Biochemist: The target is a putative pre-16S rRNA nuclease from Verrucomicrobiota.

Its sequence is: MSPPPSPHPALGVDYGDSRIGIAATDDFGIMAHPVETIATDGKDPLGRIAAIAAMRKIQTLVIGLPLRLDGSEGDSAKKVRIFAKKLADTLPGIPMLFVDETYTTSDATEKLREAGRKAHKQKHIIDQVAAVEILNRWIGGIS

The starting design, a 64-residue minibinder, is: MDEEDRKAKRLLAKIFRKMMKRYPRRFRRRFRRTLSPEERRRLFRAFRRWFRYMFRFFLDLLRR

Here is the predicted structure of the unmutated complex.
């Protein structure tokens, strides 16, 4: 293989107890955009993610990993890793990366998660934007 | 609209405004590099797709 494989387009995944936010990058890895919100306890969340990944020819899965403020893994991070293993088993040909969601001192990510817990009309959009921020951190940290 | 949805809307608008500044700047910088005509067309199509998704979401945010 002469050129190295591109890691894009990539799929960003913001896993939560109730909802999963999905975002994607372009083929060049310059920009990210919202895609979809999936119910975590819905009919087939893994199957829906797999369908999106197939339709978009996703080359990399980028999963947000929520760490405690001291950098340790709590119950949320453990749930993410359990989900990620199931997703990797569903999509074994697609490399998976984790992005630390909680080390930024930026109020935006923390405020998005808090707003997603409280807002009624905007929560699905918030989940997708959180997934966009996961991809932005991975691409190069520009937000 | 209740208070929590209003707060969320303001936060989302702030984040989208930052994206609308930074992503086109990234695109313009990349587009000005030495690229083949084919690469330039692919990059321009990627930007148009991104803009369409973001514009639709921005309009939906303003309406809510």
């Amino acid at each position: 293989m002469s050129p190295p494989p591109s890691p894009h387009p990539a799929l960003g995944v913001d896993y939560g107890d109730s909802r999963i936010g999905i975002a994607a990058t372009d083929d060049f890895g310059i920009m990210a955009h919202p895609v979809e919100t999936i119910a975590t306890d819905g009919k087939d969340p893994l199957g829906r993610i797999a369908a999106i990944a197939a339709m978009r020819k996703i080359q990399t899965l980028v999963i947000g990993l929520p760490l405690r403020l001291d950098g340790s893994e709590g119950d949320s991070a453990k749930k993410v890793r359990i989900f990620a293993k199931k997703l990797a088993d569903t999509l074994p040909g697609i490399p998976m990366l984790f992005v630390d969601e909680t080390y930024t001192t930026s109020d935006a990510t923390e405020k998005l998660r808090e707003a997603g817990r409280k807002a009624h009309k905007q929560k699905h959009i918030i989940d997708q934007v959180a997934a966009v921020e996961i991809l932005n951190r991975w691409i190069g940290g520009i937000s | 609209m209740d208070e929590e949805d209003r707060k969320a809307k303001r936060l989302l608008a702030k984040i989208f405004r930052k994206m609308m500044k930074r992503y086109p700047r990234r695109f313009r910088r990349r587009f000005r590099r030495t690229l083949s005509p084919e690469e330039r067309r692919r990059l321009f199509r990627a930007f148009r797709r991104w803009f369409r998704y973001m514009f639709r979401f921005f309009l939906d945010l303003l309406r809510r």

Where does it sit?

Structural biologist: Its two helices cover a site running from the target's F28, I30, M31 and H33, across a helical surface bearing L112, I126 and V129, to a polar loop spanning K118 to Q122. All structures and binding effects here are computed predictions, not measurements.

Biochemist: Call the best design so far the template. What do L12F, F57Y and R64M do to it?

Structural biologist: The mutant ranks about the same, so the template stays. Binder position 12 trades the target's I126 and V129 for L112, while Y57 reaches target I125. Position 64 remains peripheral.

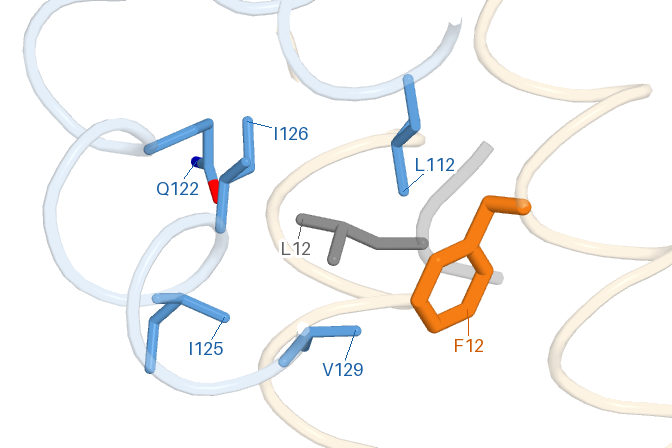
L12F near target L112, I126 and V129, with the old side chain gray, the new one orange and target residues blue. Each close-up shows one of several predicted models, with close polar atoms joined by dashes; some don't hold up in repeat predictions, and the text doesn't count them.

Biochemist: What about E3P?

Structural biologist: Predicted binding is essentially unchanged, and the edit is dropped. Neither glutamate nor proline, at the start of helix 1, keeps hold of the target.

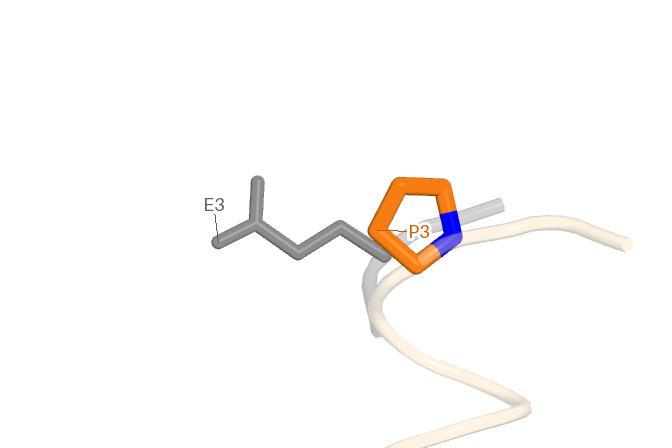
E3P, with no target residue near enough to show.

Biochemist: And F47A, in helix 2?

Structural biologist: It ranks far higher and becomes the template. Phenylalanine rests against target M31, whereas alanine has no lasting contact. Binder M19 now meets M31, and binder L12 and I15 gain target L112 and A108, respectively, although binder Y23 loses its hydrogen bond to N136. Removing the bulky ring may let helix 1 settle better.

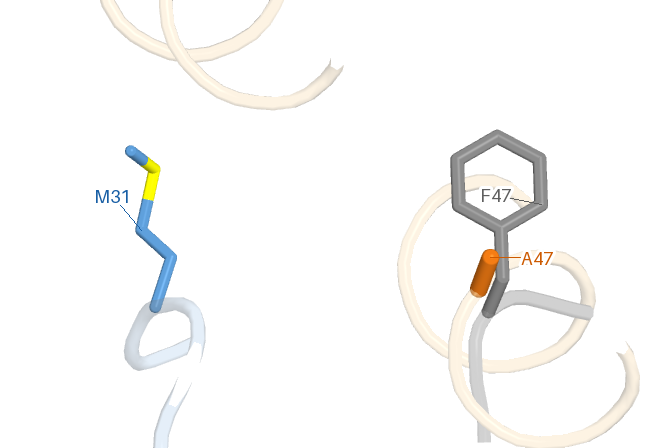
F47A beside target M31.

Biochemist: How do M19L and Y53A fare?

Structural biologist: Together they are predicted to improve binding, and both are kept. Binder L19 retains target M31 but gives up V132, and A53 still touches target H33, so that contact needs no ring. Binder F57 also gains target V129, perhaps improving the hydrophobic fit. Neither edit can be credited alone.

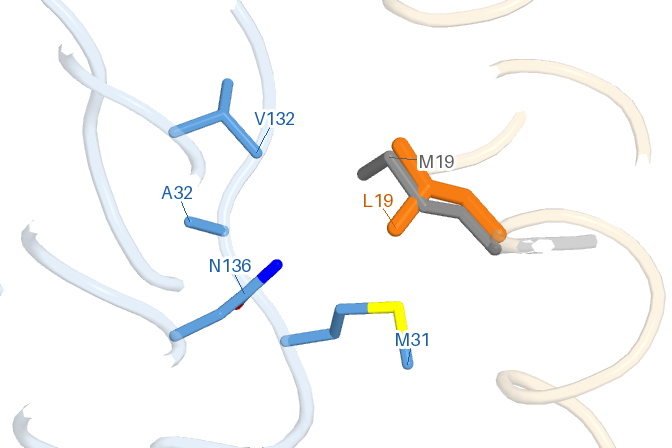
M19L among target M31, A32, V132 and N136.

Biochemist: What happens with E4G?

Structural biologist: The ranking holds level, and the template keeps E4. This helix 1 glutamate lies against target K118, while glycine only grazes that area, so the side chain seems dispensable.

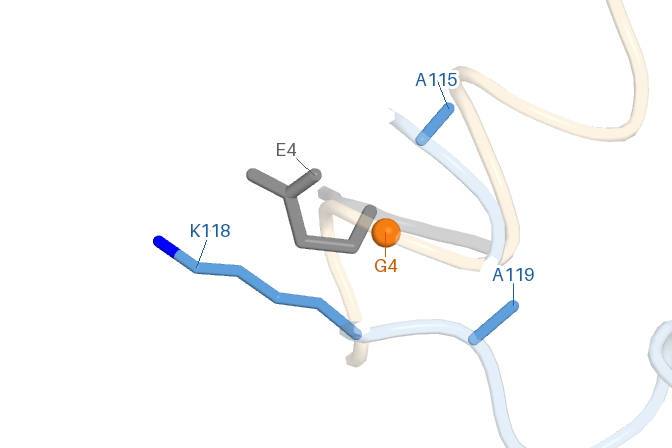
E4G near target A115, K118 and A119.

Biochemist: And R22E, W50Y and R64S together?

Structural biologist: This mutant ranks higher and is the new template. Binder E22 sits more fully against target M31 than arginine does. Y50 keeps target H33 but loses tryptophan's M31 contact and hydrogen bond to the A32 backbone. At the binder's tip, S64 hydrogen-bonds to target Q122 in place of H124. Removing a positive charge beside target K121 might help, but the edits' effects are not separated.

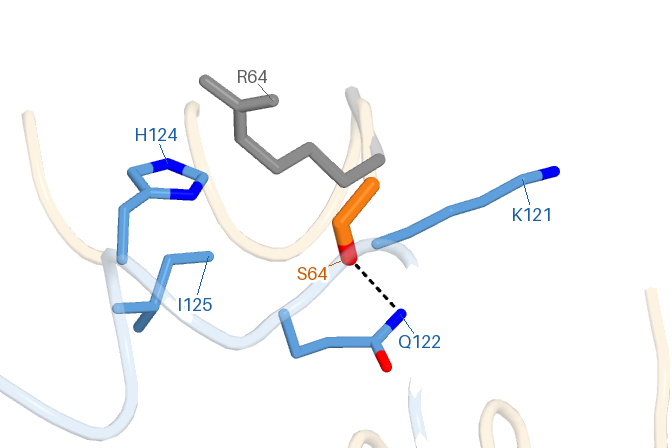
R64S with target K121, Q122, H124 and I125.

Biochemist: What does M1D do?

Structural biologist: It makes no appreciable difference to the ranking and is left out. Aspartate forms a salt bridge with target K121 where methionine has no steady partner, but an ion pair on a loose end may be worth little.

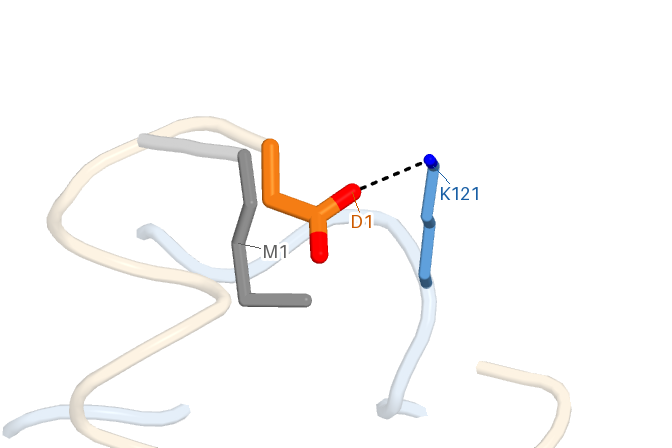
M1D beside target K121.

Biochemist: Suppose E4G is paired with F44R?

Structural biologist: The pair is predicted to weaken binding and is discarded. Glycine again loosens contact with target K118, and neither residue at binder position 44, in helix 2, engages the target. Since E4G alone is neutral on the earlier template, suspicion falls on F44R.

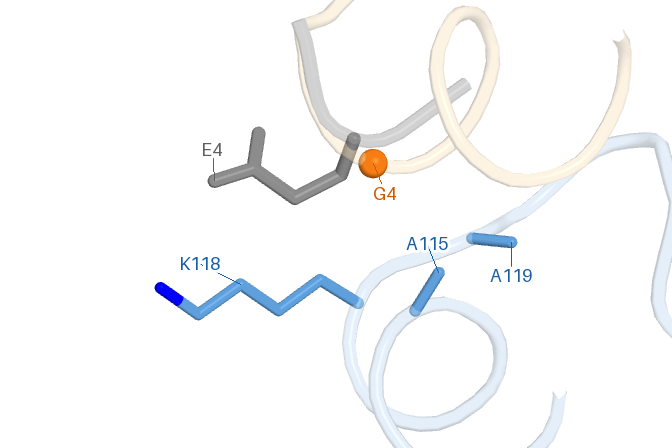
E4G alongside target A115, K118 and A119.

Biochemist: How about M1D, D60L and L61V?

Structural biologist: That mutant ranks lower, so the template stands. Binder D1 only brushes target K118. Near the end of helix 2, contact with target I125 shifts from position 60 to 61, while binder L12 loses target I126 and V129. That lost hydrophobic packing could explain the decline.

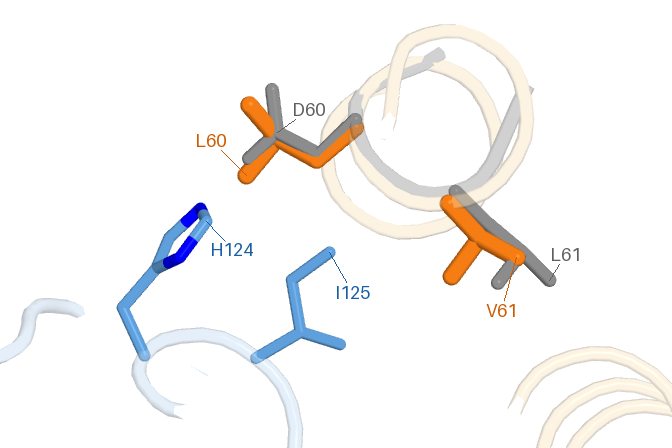
L61V and D60L near target H124 and I125.

Biochemist: And D5E with L11F?

Structural biologist: They rank level with the template and are not adopted. Binder E5 still lies along the target loop, but without aspartate's hydrogen bonds to the H120 and K121 backbone. F11 meets target K111 and L112 just as leucine does, suggesting room for either hydrophobic side chain.

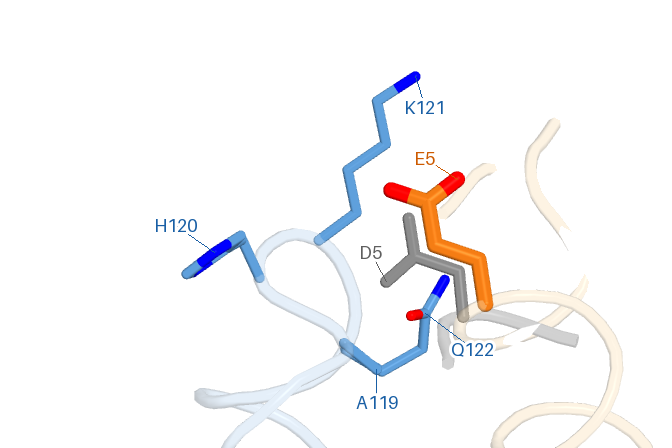
D5E with target A119, H120, K121 and Q122.

Biochemist: What does D60L do alone?

Structural biologist: It is predicted to impair binding, so D60 stays. Aspartate leans on target I125, whereas leucine, though hydrophobic like that neighbor, makes no stable contact. This edit may therefore account for the decline of the triple mutant containing it.

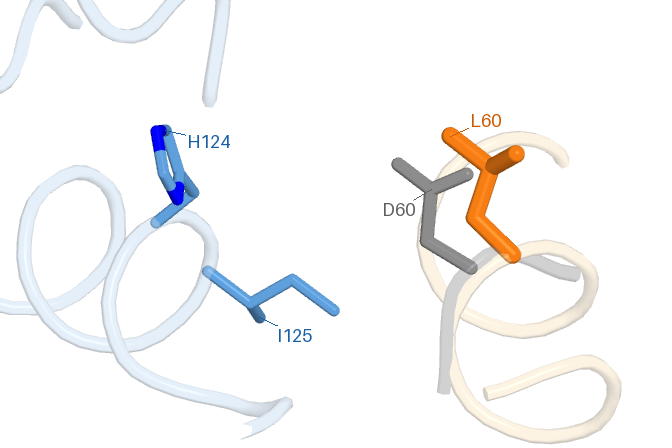
D60L beside target H124 and I125.

Biochemist: What of E4F, L19F and L61Y?

Structural biologist: The mutant ranks far lower and is set aside. Binder F4 loses target K118, F19 adds target V132 to M31, and Y61, like leucine, only skims target I125. Binder A8 and L12 lose target Q122 and I126, respectively. The added rings may disturb the fit, but none can be singled out.

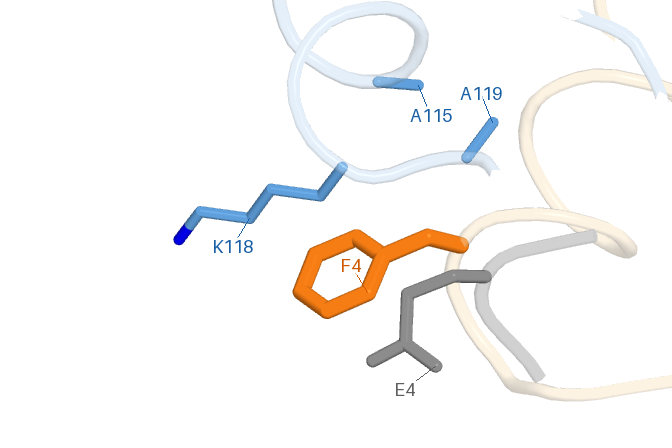
E4F near target A115, K118 and A119.

Biochemist: And D2I, D5E and L19N?

Structural biologist: Predicted binding stays about the same, and the template is unchanged. Binder positions 2 and 5 lose their hydrogen bonds to the target loop, while N19 touches target M31 as leucine does. Apparently neither those bonds nor a hydrophobic residue 19 is essential.

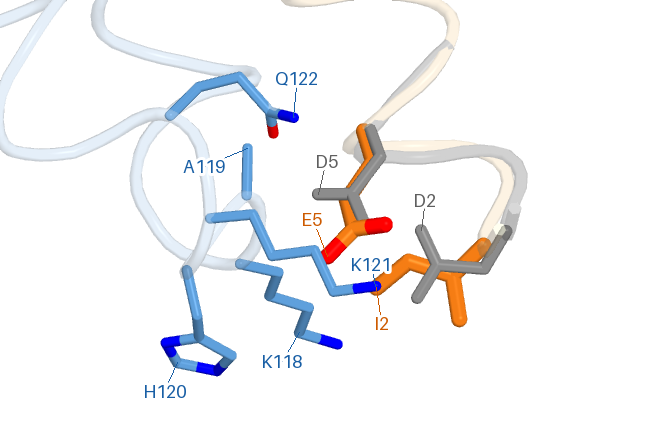
D5E and D2I beside the target loop from K118 to Q122.

Biochemist: How do Y23F, E39Q and L61P compare?

Structural biologist: They are predicted to weaken binding greatly, and none is kept. Binder F23 preserves the contacts with target I30 and M31, and position 39 stays at the fringe of target F28. P61 loses a faint touch on target I125, and nearby binder F57 loses target V129. Proline plausibly distorts helix 2, though it is not tested alone.

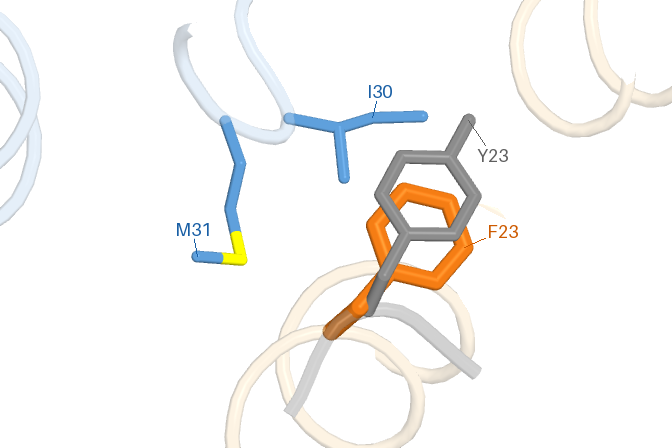
Y23F with target I30 and M31.

Biochemist: What about E22L, A46L and Y50W?

Structural biologist: This combination ranks much lower and is dropped. Binder L22 leaves target M31, W50 regains it, and L46 touches target D26 and F28 as alanine does. Binder L19 and Y23 lose target M31 and I30, respectively, although Y23 gains hydrogen bonds. Extra bulk at 46 and 50 may rearrange this patch unfavorably.

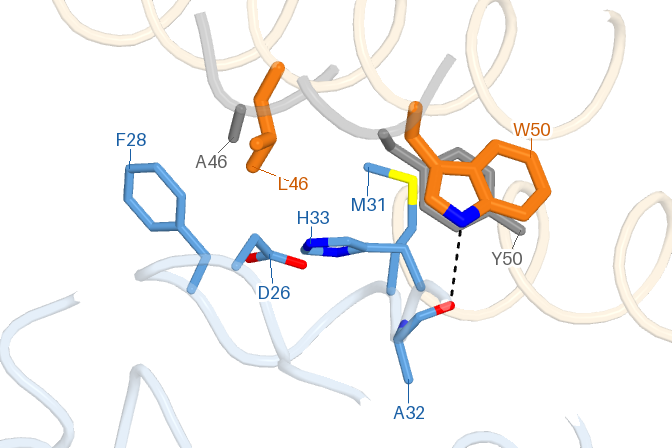
Y50W and A46L among target D26, F28, M31, A32 and H33.

Biochemist: And D2S with L61V?

Structural biologist: The ranking hardly moves, so neither is carried forward. Binder position 2 loses its hydrogen bond to target H120, while V61 meets target I125 more closely than leucine does. Both changes appear tolerated.

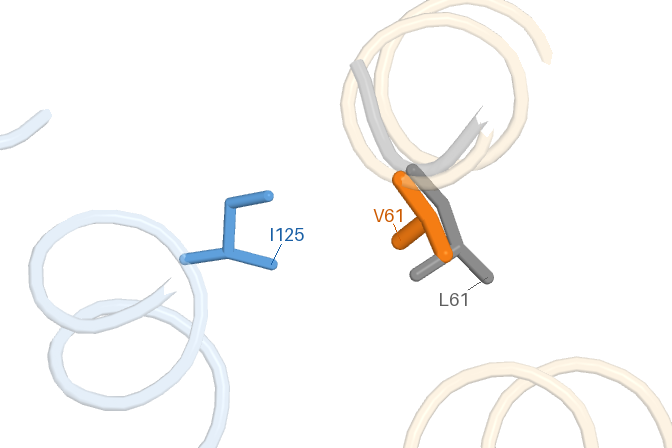
L61V beside target I125.

Biochemist: What does R32N do, in helix 1?

Structural biologist: It is predicted to impair binding severely, so R32 stays. Neither side chain has a steady target contact. Distant binder D5 loses its hydrogen bonds to the target loop, but other mutants tolerate that, so the contacts leave this result unexplained.

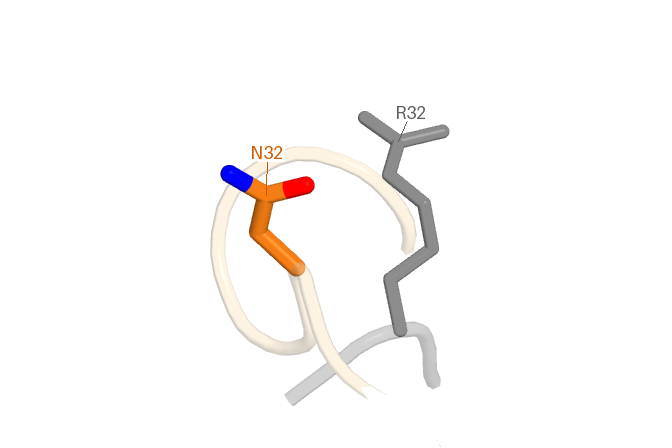
R32N, with the old binder overlaid on the new pose and no target residue near enough to show.

Biochemist: And M1D with F44R?

Structural biologist: The mutant ranks far lower and is not kept. Binder D1 gains a hydrogen bond to target H120, while position 44 again has no target partner. With M1D neutral alone, F44R is the likely cause, perhaps because phenylalanine supports the binder's own fold.

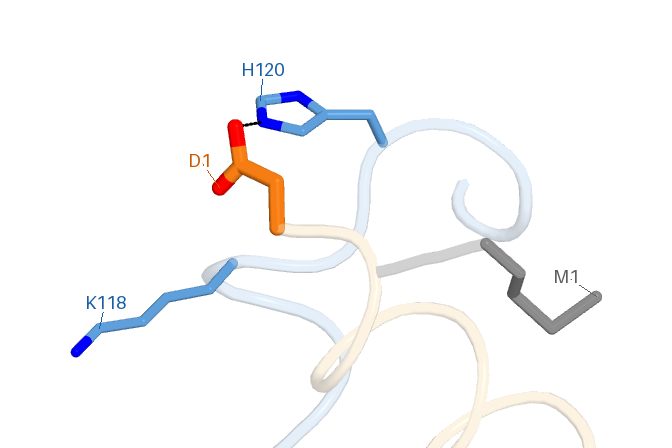
M1D near target K118 and H120, with the old binder overlaid on the new pose.

Biochemist: Which design is best overall?

Structural biologist: The template carrying F47A, M19L, Y53A, R22E, W50Y and R64S. It ranks far higher than the start, and its interface is predicted with confidence.

Its sequence is: MDEEDRKAKRLLAKIFRKLMKEYPRRFRRRFRRTLSPEERRRLFRAARRYFRAMFRFFLDLLRS

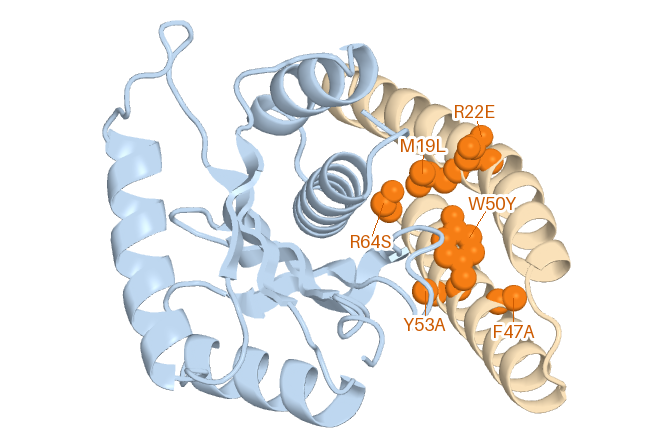
The final complex, with the target pale blue, the binder pale orange and side chains that differ from the start as orange spheres.

Biochemist: So what does this target want from a binder?

Structural biologist: The predictions favor hydrophobic side chains at binder positions 11, 12, 15 and 57, covering the target's L112, I125, I126 and V129. Binder L19, E22 and Y23 surround target M31, while Y50 and A53 meet H33. Binder R42, L43 and A46 cover target F28, with R42 also forming a salt bridge to target D27. Alanine is strongly favored over phenylalanine at binder position 47, and aspartate over leucine at 60. The smaller residues at 46, 50, 53 and 64 have support only from combined edits.

Extra polar contacts at the binder's N-terminus bring little predicted benefit. The predictions argue against R32N, D60L, probably F44R and a proline at 61, and against adding several bulky residues at once. Even positions that never touch the target can matter greatly.